# A nanobody against a charged and aromatic enzyme surface

A surface that mixes charged groups with aromatic and aliphatic side chains poses a chemical problem: a binder must cover the nonpolar parts without stranding a charge away from water. The surface here belonged to 2-amino-4-hydroxy-6-hydroxymethyldihydropteridine pyrophosphokinase from Donghicola, an enzyme of folate biosynthesis. All structures and binding changes were computed, and none was confirmed by measurement.

Target sequence: MKKYNQVIFSIGGNQEQEVSKNIELQLKVANLFSRSHVFPTAVSKFYLTPAFPAGIGADFVNCAISAMTPLDPSDVLQLCHQIEAEFGRKRIVRWGERVIDIDLISFNDRVLPDMVAYCNWRDLSLEEQRVKAPEHLILPHPRVQDRAFVLVPLLDIAPEWVHPVLKRSARELLNDLPPEEVDSVRAIEGSRVVNYPEPV

Starting nanobody: QVQLVESGGGLVQAGGSLRLSCVVSGSTFRYSDMGWYRQAPGKQRELVAAIVSVGTTDYVDSVKGRFTISKDNAKKTVYLQMNSLKPEDTADYFCNLRLSGLWRVEVWGQGTQVTVSS

This is the structural model for those sequences.
Amino acid sequence: MKKYNQVIFSIGGNQEQEVSKNIELQLKVANLFSRSHVFPTAVSKFYLTPAFPAGIGADFVNCAISAMTPLDPSDVLQLCHQIEAEFGRKRIVRWGERVIDIDLISFNDRVLPDMVAYCNWRDLSLEEQRVKAPEHLILPHPRVQDRAFVLVPLLDIAPEWVHPVLKRSARELLNDLPPEEVDSVRAIEGSRVVNYPEPV
Amino acid sequence: QVQLVESGGGLVQAGGSLRLSCVVSGSTFRYSDMGWYRQAPGKQRELVAAIVSVGTTDYVDSVKGRFTISKDNAKKTVYLQMNSLKPEDTADYFCNLRLSGLWRVEVWGQGTQVTVSS
């Protein structure tokens, strides 16, 4: 029988297109995943978050996707980049705009490449975080605990997800964030969690 | 630390050509969005050309057909080929690298001066 890994993704987009079109594009990510052996189990509601600083560009649309996959972490990351590239082919870079960003949040309870490297990336100062980027996959994503626009949608699909290093649930991590940051992540009216059957 | 080093600027007569290079170190270059920006004296910095991770490009209207952005993943280098240069192209040219999503990295080079004489 096939062995499946549990993965979580964060999806975001910042475009001048209507919110409904951005939602459509993000749902296409789930479809493209399933064609490539990453089988979605849930898609969160969609959220609107303000551009930062205010007035710089269109607001972001964010969601989270949980999935099961037989792929290993590097193959999943490569797939994320391939899907991002697919959408980039049909759009033009503009000031402050992003079509679709796909971030791998977690892969089972793996800590990659190892605990020391993970902690070094997690513990970067704010100044360092602006100018340093890894050349290798770091999991769980070392910024997840700092981003309301990731944690808020994550609660829809995995509220009891436990961070494999911090040993805190998604809900506990969200509670640590400033209330004004959390409140700025607003559910888009009418959006609902979409659930999928587990793969056989 | 991500570092960007531009080169290739200089003085050129109108109608001439220059090729700018931006060598990148310390990043996941293949998956980064890259751009060339310029700033003329007394003006705001403006995007000139961009190339996203997949290779899709975009240009400001004033340079379309004259400028070409490209990248070489093996050399971690982004190029701006500037043809049919005009005096209004005179500016400091800056390379920019972005990693969006949760990383939110943005790095600028120091710039290279392009001067187009009439």
């Amino acid at each position: 029988m096939k062995k499946y890994n549990q993965v979580i993704f964060s999806i975001g987009g910042n475009q001048e297109q209507e919110v409904s079109k951005n939602i459509e594009l993000q749902l296409k990510v789930a479809n493209l995943f399933s064609r490539s052996h990453v089988f979605p189990t849930a898609v969160s509601k969609f959220y609107l978050t303000p551009a930062f600083p205010a007035g710089i560009g269109a607001d972001f649309v964010n969601c989270a996707i949980s999935a099961m996959t037989p792929l290993d972490p590097s193959d999943v990351l490569q797939l994320c980049h391939q899907i991002e590239a697919e959408f980039g082919r049909k759009r033009i870079v503009r000031w402050g705009e992003r079509v679709i960003d796909i971030d791998l949040i977690s892969f089972n309870d793996r800590v990659l490449p190892d605990m020391v490297a993970y902690c070094n990336w997690r513990d970067l100062s704010l100044e360092e975080q602006r100018v340093k980027a890894p050349e290798h996959l770091i999991l769980p994503h070392p910024r997840v605990q700092d981003r309301a626009f990731v944690l808020v949608p994550l609660l829809d699909i995995a509220p009891e997800w436990v961070h494999p290093v911090l040993k805190r649930s998604a809900r506990e991590l969200l509670n640590d964030l400033p209330p004004e940051e959390v409140d700025s992540v607003r559910a888009i009216e009418g959006s609902r969690v979409v659930n999928y059957p587990e793969p056989v | 630390q991500v570092q960007l080093v531009e080169s290739g600027g200089g003085l050129v007569q109108a109608g001439g050509s220059l090729r700018l290079s931006c060598v990148v170190s310390g990043s996941t270059f293949r998956y980064s969005d890259m751009g060339w920006y310029r700033q003329a004296p007394g003006k705001q910095r403006e995007l000139v050309a961009a190339i996203v991770s997949v290779g899709t490009t975009d240009y400001v209207d004033s340079v379309k057909g004259r400028f070409t952005i490209s990248k070489d993943n093996a050399k971690k280098t982004v190029y701006l080929q500037m043809n049919s240069l005009k005096p209004e192209d005179t500016a400091d040219y800056f390379c920019n690298l972005r990693l969006s999503g949760l990383w939110r990295v943005e790095v600028w080079g120091q710039g290279t001066q392009v001067t187009v004489s009439s």

Numbering runs sequentially along each chain and follows no antibody scheme. Each step edited the running best, initially the starting nanobody, and was compared with it.

## CDR1, CDR3 and their surroundings

In step 1, G26W, Y31N, A50I and V105Y together lowered predicted binding sharply. In the binder, CDR1's Y31 had rested on target H81, and CDR3's V105 on target R130, V131 and A133. Binder G26 had only grazed the target, and A50 in CDR2 had no steady partner. The variant could not be placed reliably, and no single edit could be blamed.

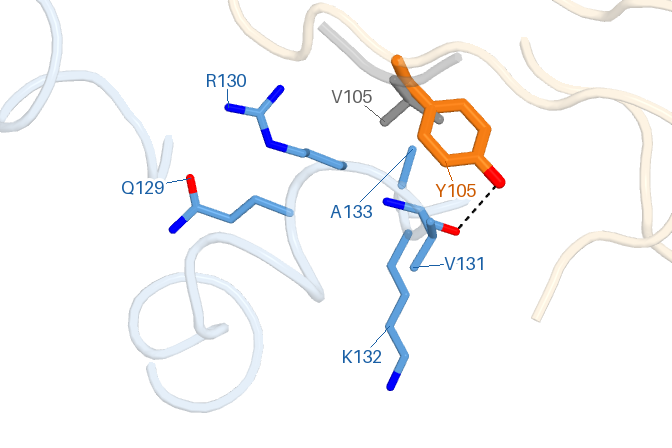
Binder edit V105Y near target R130, V131 and A133, with the old side chain gray, the new one orange and target residues blue. The close-ups each come from a single predicted structure, whose polar contacts are dashed; only those that persist from model to model count as bonds in the text.

Versus the running best, step 2's Y31L, T56Y, L99F and L102F were predicted to bind far worse. Binder L102 in CDR3 had nestled against target D103, H141, F149 and V150, and Y31 against target H81, while binder T56 and L99 made little or no contact. Three aromatic rings arrived at once and one left, but with no dependable model of the complex their effects were inseparable.

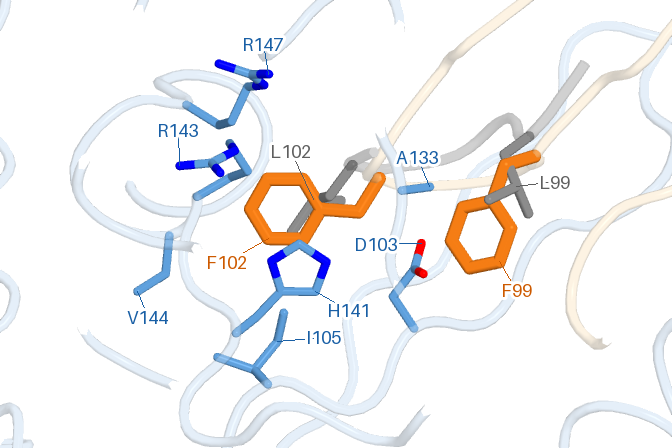
Binder edits L102F and L99F, with target D103, A133, H141 and R147.

R30F, applied to CDR1 in step 3, yielded a tighter predicted binder and was kept. Neither side chain touched the target steadily, so the contacts did not explain the gain.

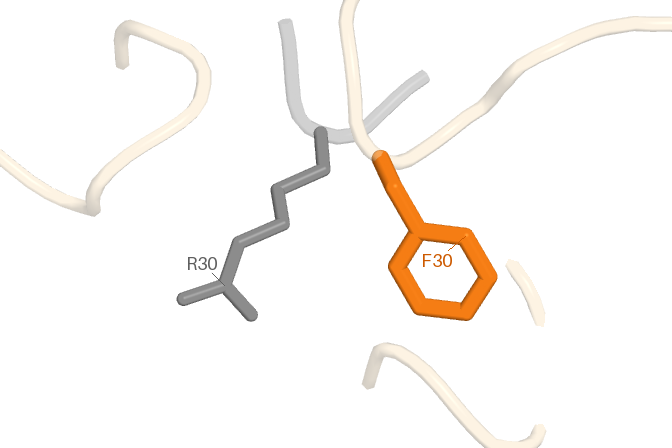
Binder edit R30F, with no target residue close enough to be drawn.

For this binder, L102F alone, in step 4, greatly hindered predicted binding. The leucine had filled the pocket at target D103, H141, F149 and V150, with its backbone hydrogen-bonded to D103. Phenylalanine left the binder's position uncertain. It is also hydrophobic, so its larger, flatter shape was a plausible cause.

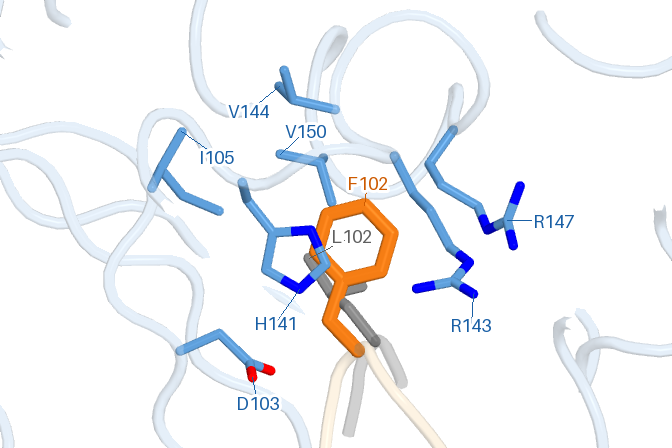
Binder edit L102F among target D103, I105, H141 and V150.

## CDR2 and the CDR3 tip

In step 5, V54P kept predicted binding steady and was not retained. The CDR2 valine had lain against H81 and Q82 of a target helix, whereas proline only brushed target H81 and A85. Binder L99 gained contact with target A133. The valine's packing thus seemed dispensable, or was offset elsewhere.

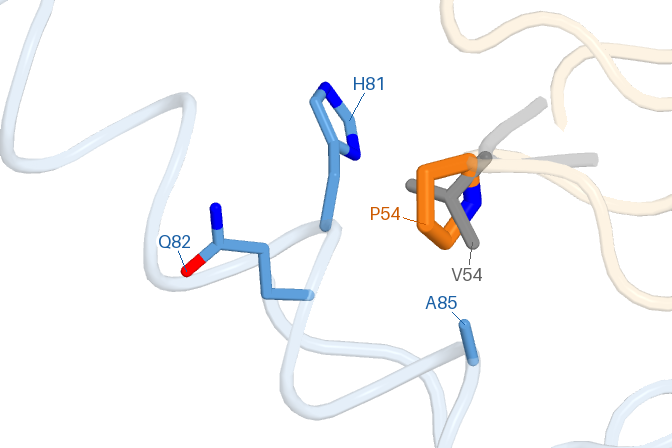
Binder edit V54P beside target H81, Q82 and A85.

Step 6's A50E was predicted to bind better than the running best, and replaced it. Alanine had made no steady contact, but glutamate lay along target R89 and formed a salt bridge with it. That pairing of opposite charges probably drove the gain, which came even though binder K76 lost its bridge to target E135 and binder S100 lost hydrogen bonds to target R98 and D101.

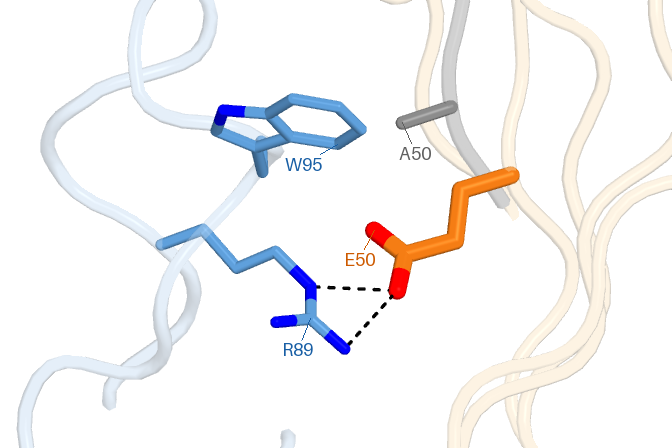
Binder edit A50E with target R89 and W95.

E50W, applied in step 7, yielded a looser predicted binder. Tryptophan still lay against target R89 but could form no salt bridge. The return of the bridge between binder K76 and target E135 did not make up the difference, suggesting that charge mattered more than bulk at position 50.

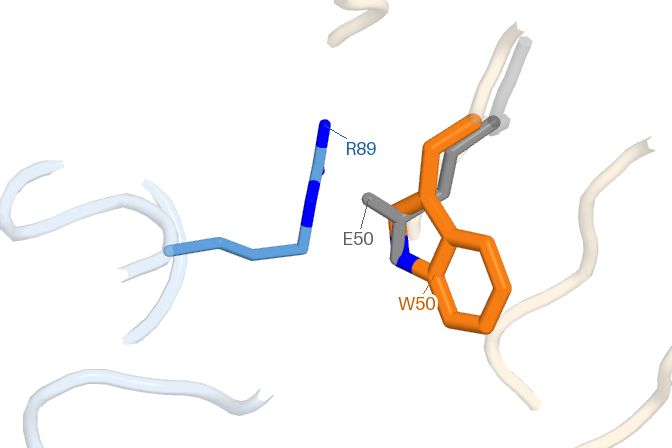
Binder edit E50W beside target R89.

In step 8, L102S was a severe hindrance to predicted binding, and no credible arrangement of the complex emerged. Serine kept the backbone that had bonded to target D103, but was small and polar. It presumably could not fill the space against target H141, F149 and V150.

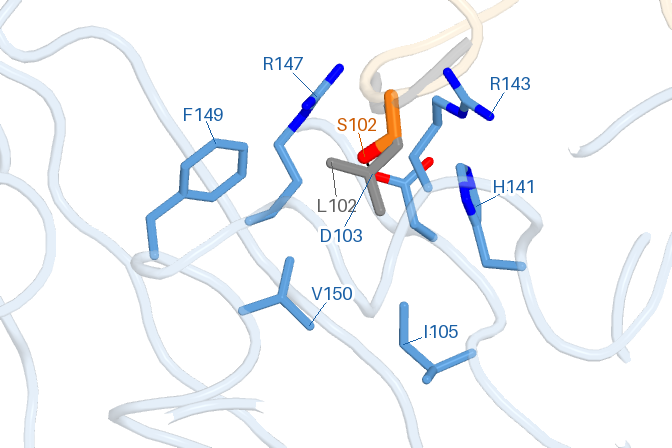
Binder edit L102S among target D103, H141, F149 and V150.

V52T raised predicted binding in step 9 and was carried forward. The CDR2 valine had scarcely reached target A85, while threonine settled against it. On target A133, binder L99 gained a contact and binder V105 lost one. Threonine resembles valine in shape but carries a hydroxyl; no new hydrogen bond appeared, so a closer fit was only a tentative explanation.

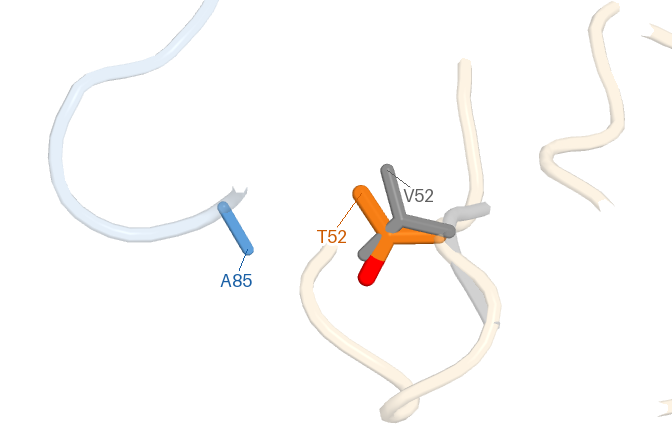
Binder edit V52T beside target A85.

Versus the running best, step 10's E50I was expected to bind worse. Isoleucine preserved the packing on target R89 without the salt bridge. Hydrogen bonds from binder S53 to target H81 and from binder G101 to target D101 also went, though binder S100 regained its two. As with tryptophan, nonpolar contact seemed a poor substitute for the carboxylate.

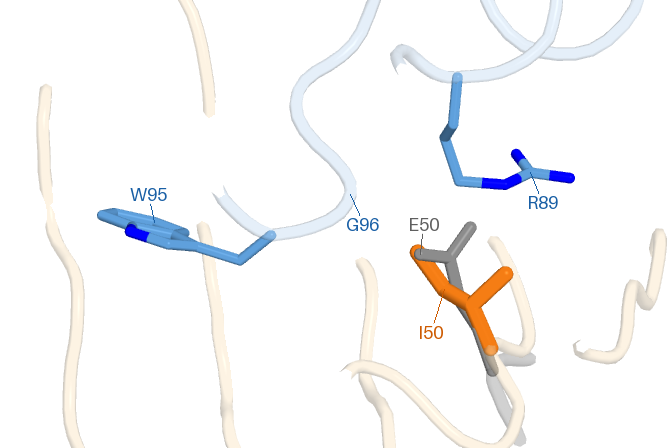
Binder edit E50I with target R89, W95 and G96.

The reversion E50A, applied in step 11, yielded a far looser predicted binder. Alanine touched target W95 but gave up both the salt bridge and the packing on target R89, and the hydrogen bonds of binder S53 and G101 were again lost. Tryptophan and isoleucine had at least reached the arginine, which may explain their smaller penalties.

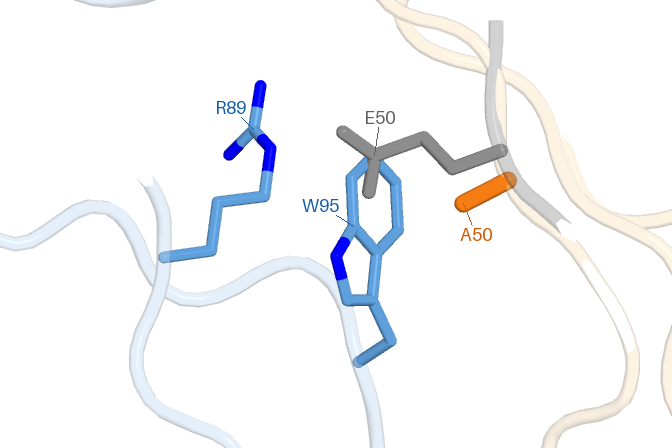
Binder edit E50A with target R89 and W95.

For this binder, step 12's L102Y hindered predicted binding greatly and left no trustworthy model of the complex. Tyrosine brought a ring and a hydroxyl to the position where leucine had met target H141, F149 and V150. Taken with phenylalanine and serine, it suggested a pocket selective for a medium-sized aliphatic side chain.

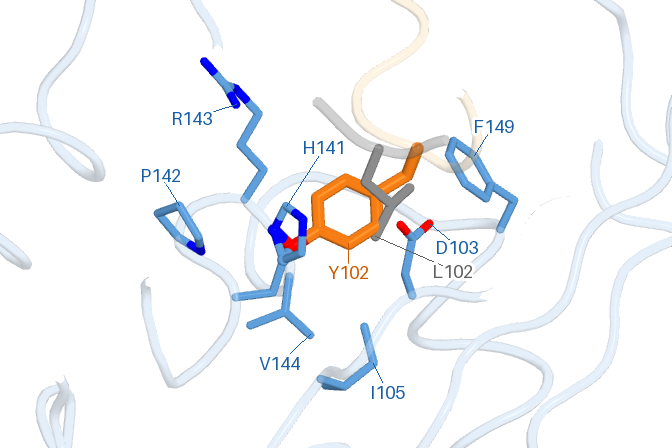
Binder edit L102Y among target D103, H141, R143 and F149.

## Around the rim of the interface

In step 13, T28S, D33E, G35L and L99I together raised predicted binding, and all were kept. In the binder's CDR1, S28 still touched target E135, the longer E33 retained the salt bridge to target R98 but not that to R89, and position 35 remained without a steady partner. Binder I99 held target A133 but released P134. Binder S27 also gained target A133, and K76 recovered its bridge to target E135, while binder Y31 left target H81 and D58 lost a bridge to target R91. No one edit could be credited for the net gain.

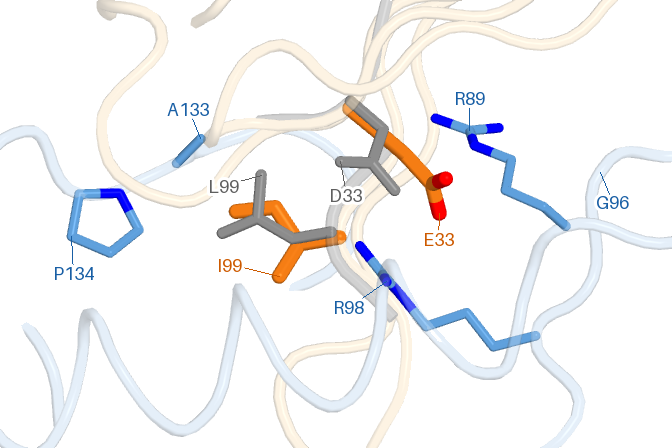
Binder edits D33E and L99I, with target R89, R98, A133 and P134.

Step 14's T56V was predicted to bind as well as the running best, and was set aside. Both side chains rested on target A85, so this CDR2 position appeared not to need its hydroxyl. New contacts of binder L102 with target R147 and binder R104 with target F149 brought no evident benefit.

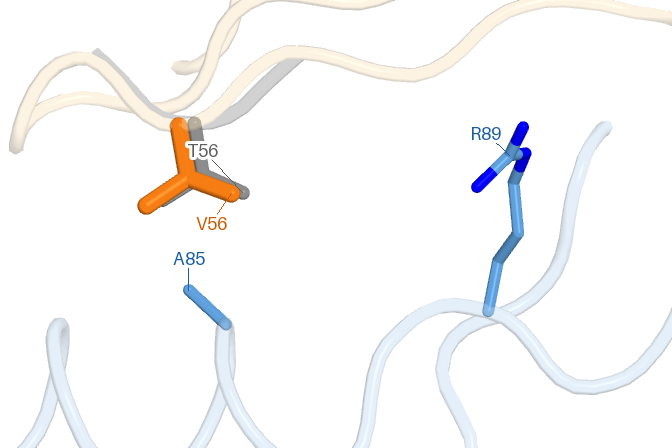
Binder edit T56V with target A85 and R89.

S32E, S53G, I99S and V105R, applied together in step 15, yielded a much looser predicted binder with no reliable placement. Binder S32 had skimmed target A133, S53 had hydrogen-bonded to target H81, and I99 and V105 had covered the target's A133, V131 and K132. Lost packing, a lost hydroxyl or an arginine near target R130 and K132 could each have contributed.

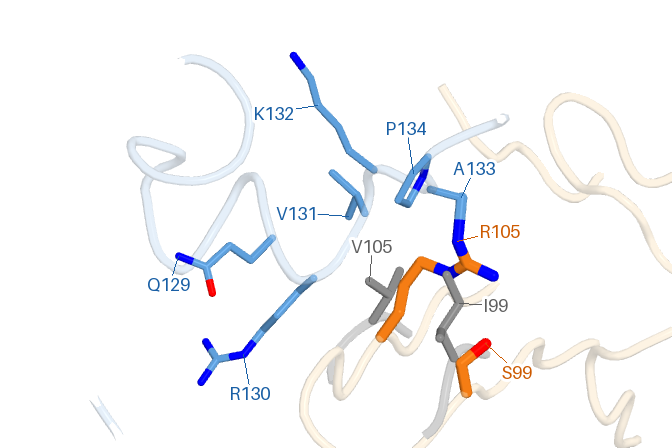
Binder edits V105R and I99S, with target R130, V131, K132 and A133.

In step 16, E106D was predicted to be binding-neutral and was not adopted. This CDR3 residue bonded to target R130 backbone to backbone, which the shorter aspartate did equally well. Binder V105 lost its packing on target V131 and K132 and binder L102 gained target R147, with little net effect.

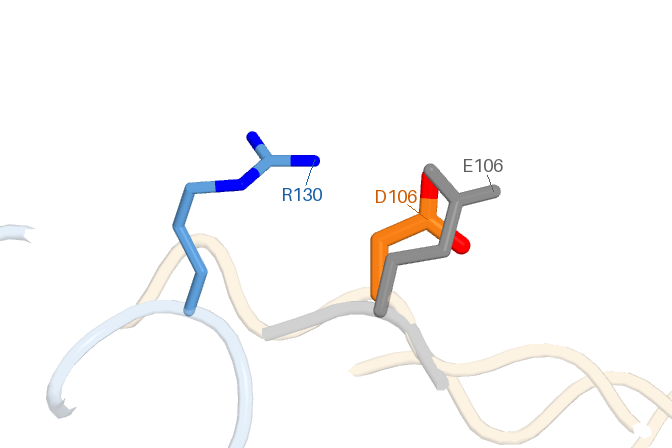
Binder edit E106D beside target R130.

## The whole interface

The best design came from step 13 and carried T28S, R30F, D33E, G35L, A50E, V52T and L99I. It was predicted to bind far better than the starting nanobody, with a confidently modelled interface.

Final nanobody: QVQLVESGGGLVQAGGSLRLSCVVSGSSFFYSEMLWYRQAPGKQRELVAEITSVGTTDYVDSVKGRFTISKDNAKKTVYLQMNSLKPEDTADYFCNLRISGLWRVEVWGQGTQVTVSS

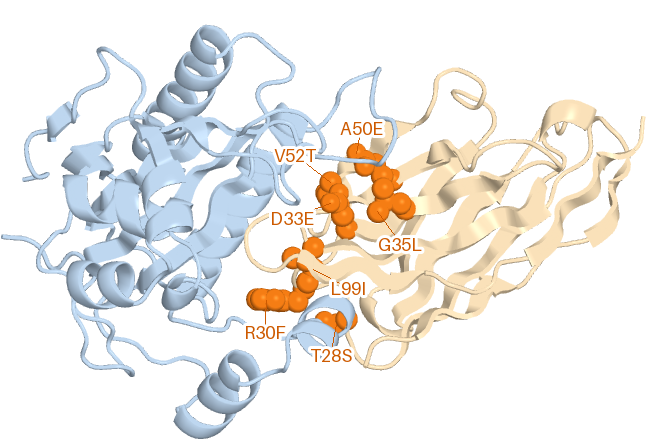
The final complex, with the target pale blue, the binder pale orange and side chains that differ from the start as orange spheres.

The predictions favored two features most clearly: leucine at binder position 102, against target H141, F149 and V150, and glutamate at binder position 50, paired with target R89. Beside the leucine, binder W103 lay among target W121, P134, I138 and H141 to R143, although it was never varied.

Phenylalanine at binder position 30 was preferred to arginine, and in the final model it joined binder Y31 on target L77 and L137. Threonine was favored over valine at binder position 52. Binder E33 and K76 supplied opposite charges for target R98 and E135, and binder I99 and V105 covered the target loop from V131 to A133, though none of these was tested alone. Binder positions 54, 56 and 106 tolerated the one substitution each received singly.

The predictions argued against an aromatic or small polar residue at binder position 102, and against giving up the negative charge at position 50.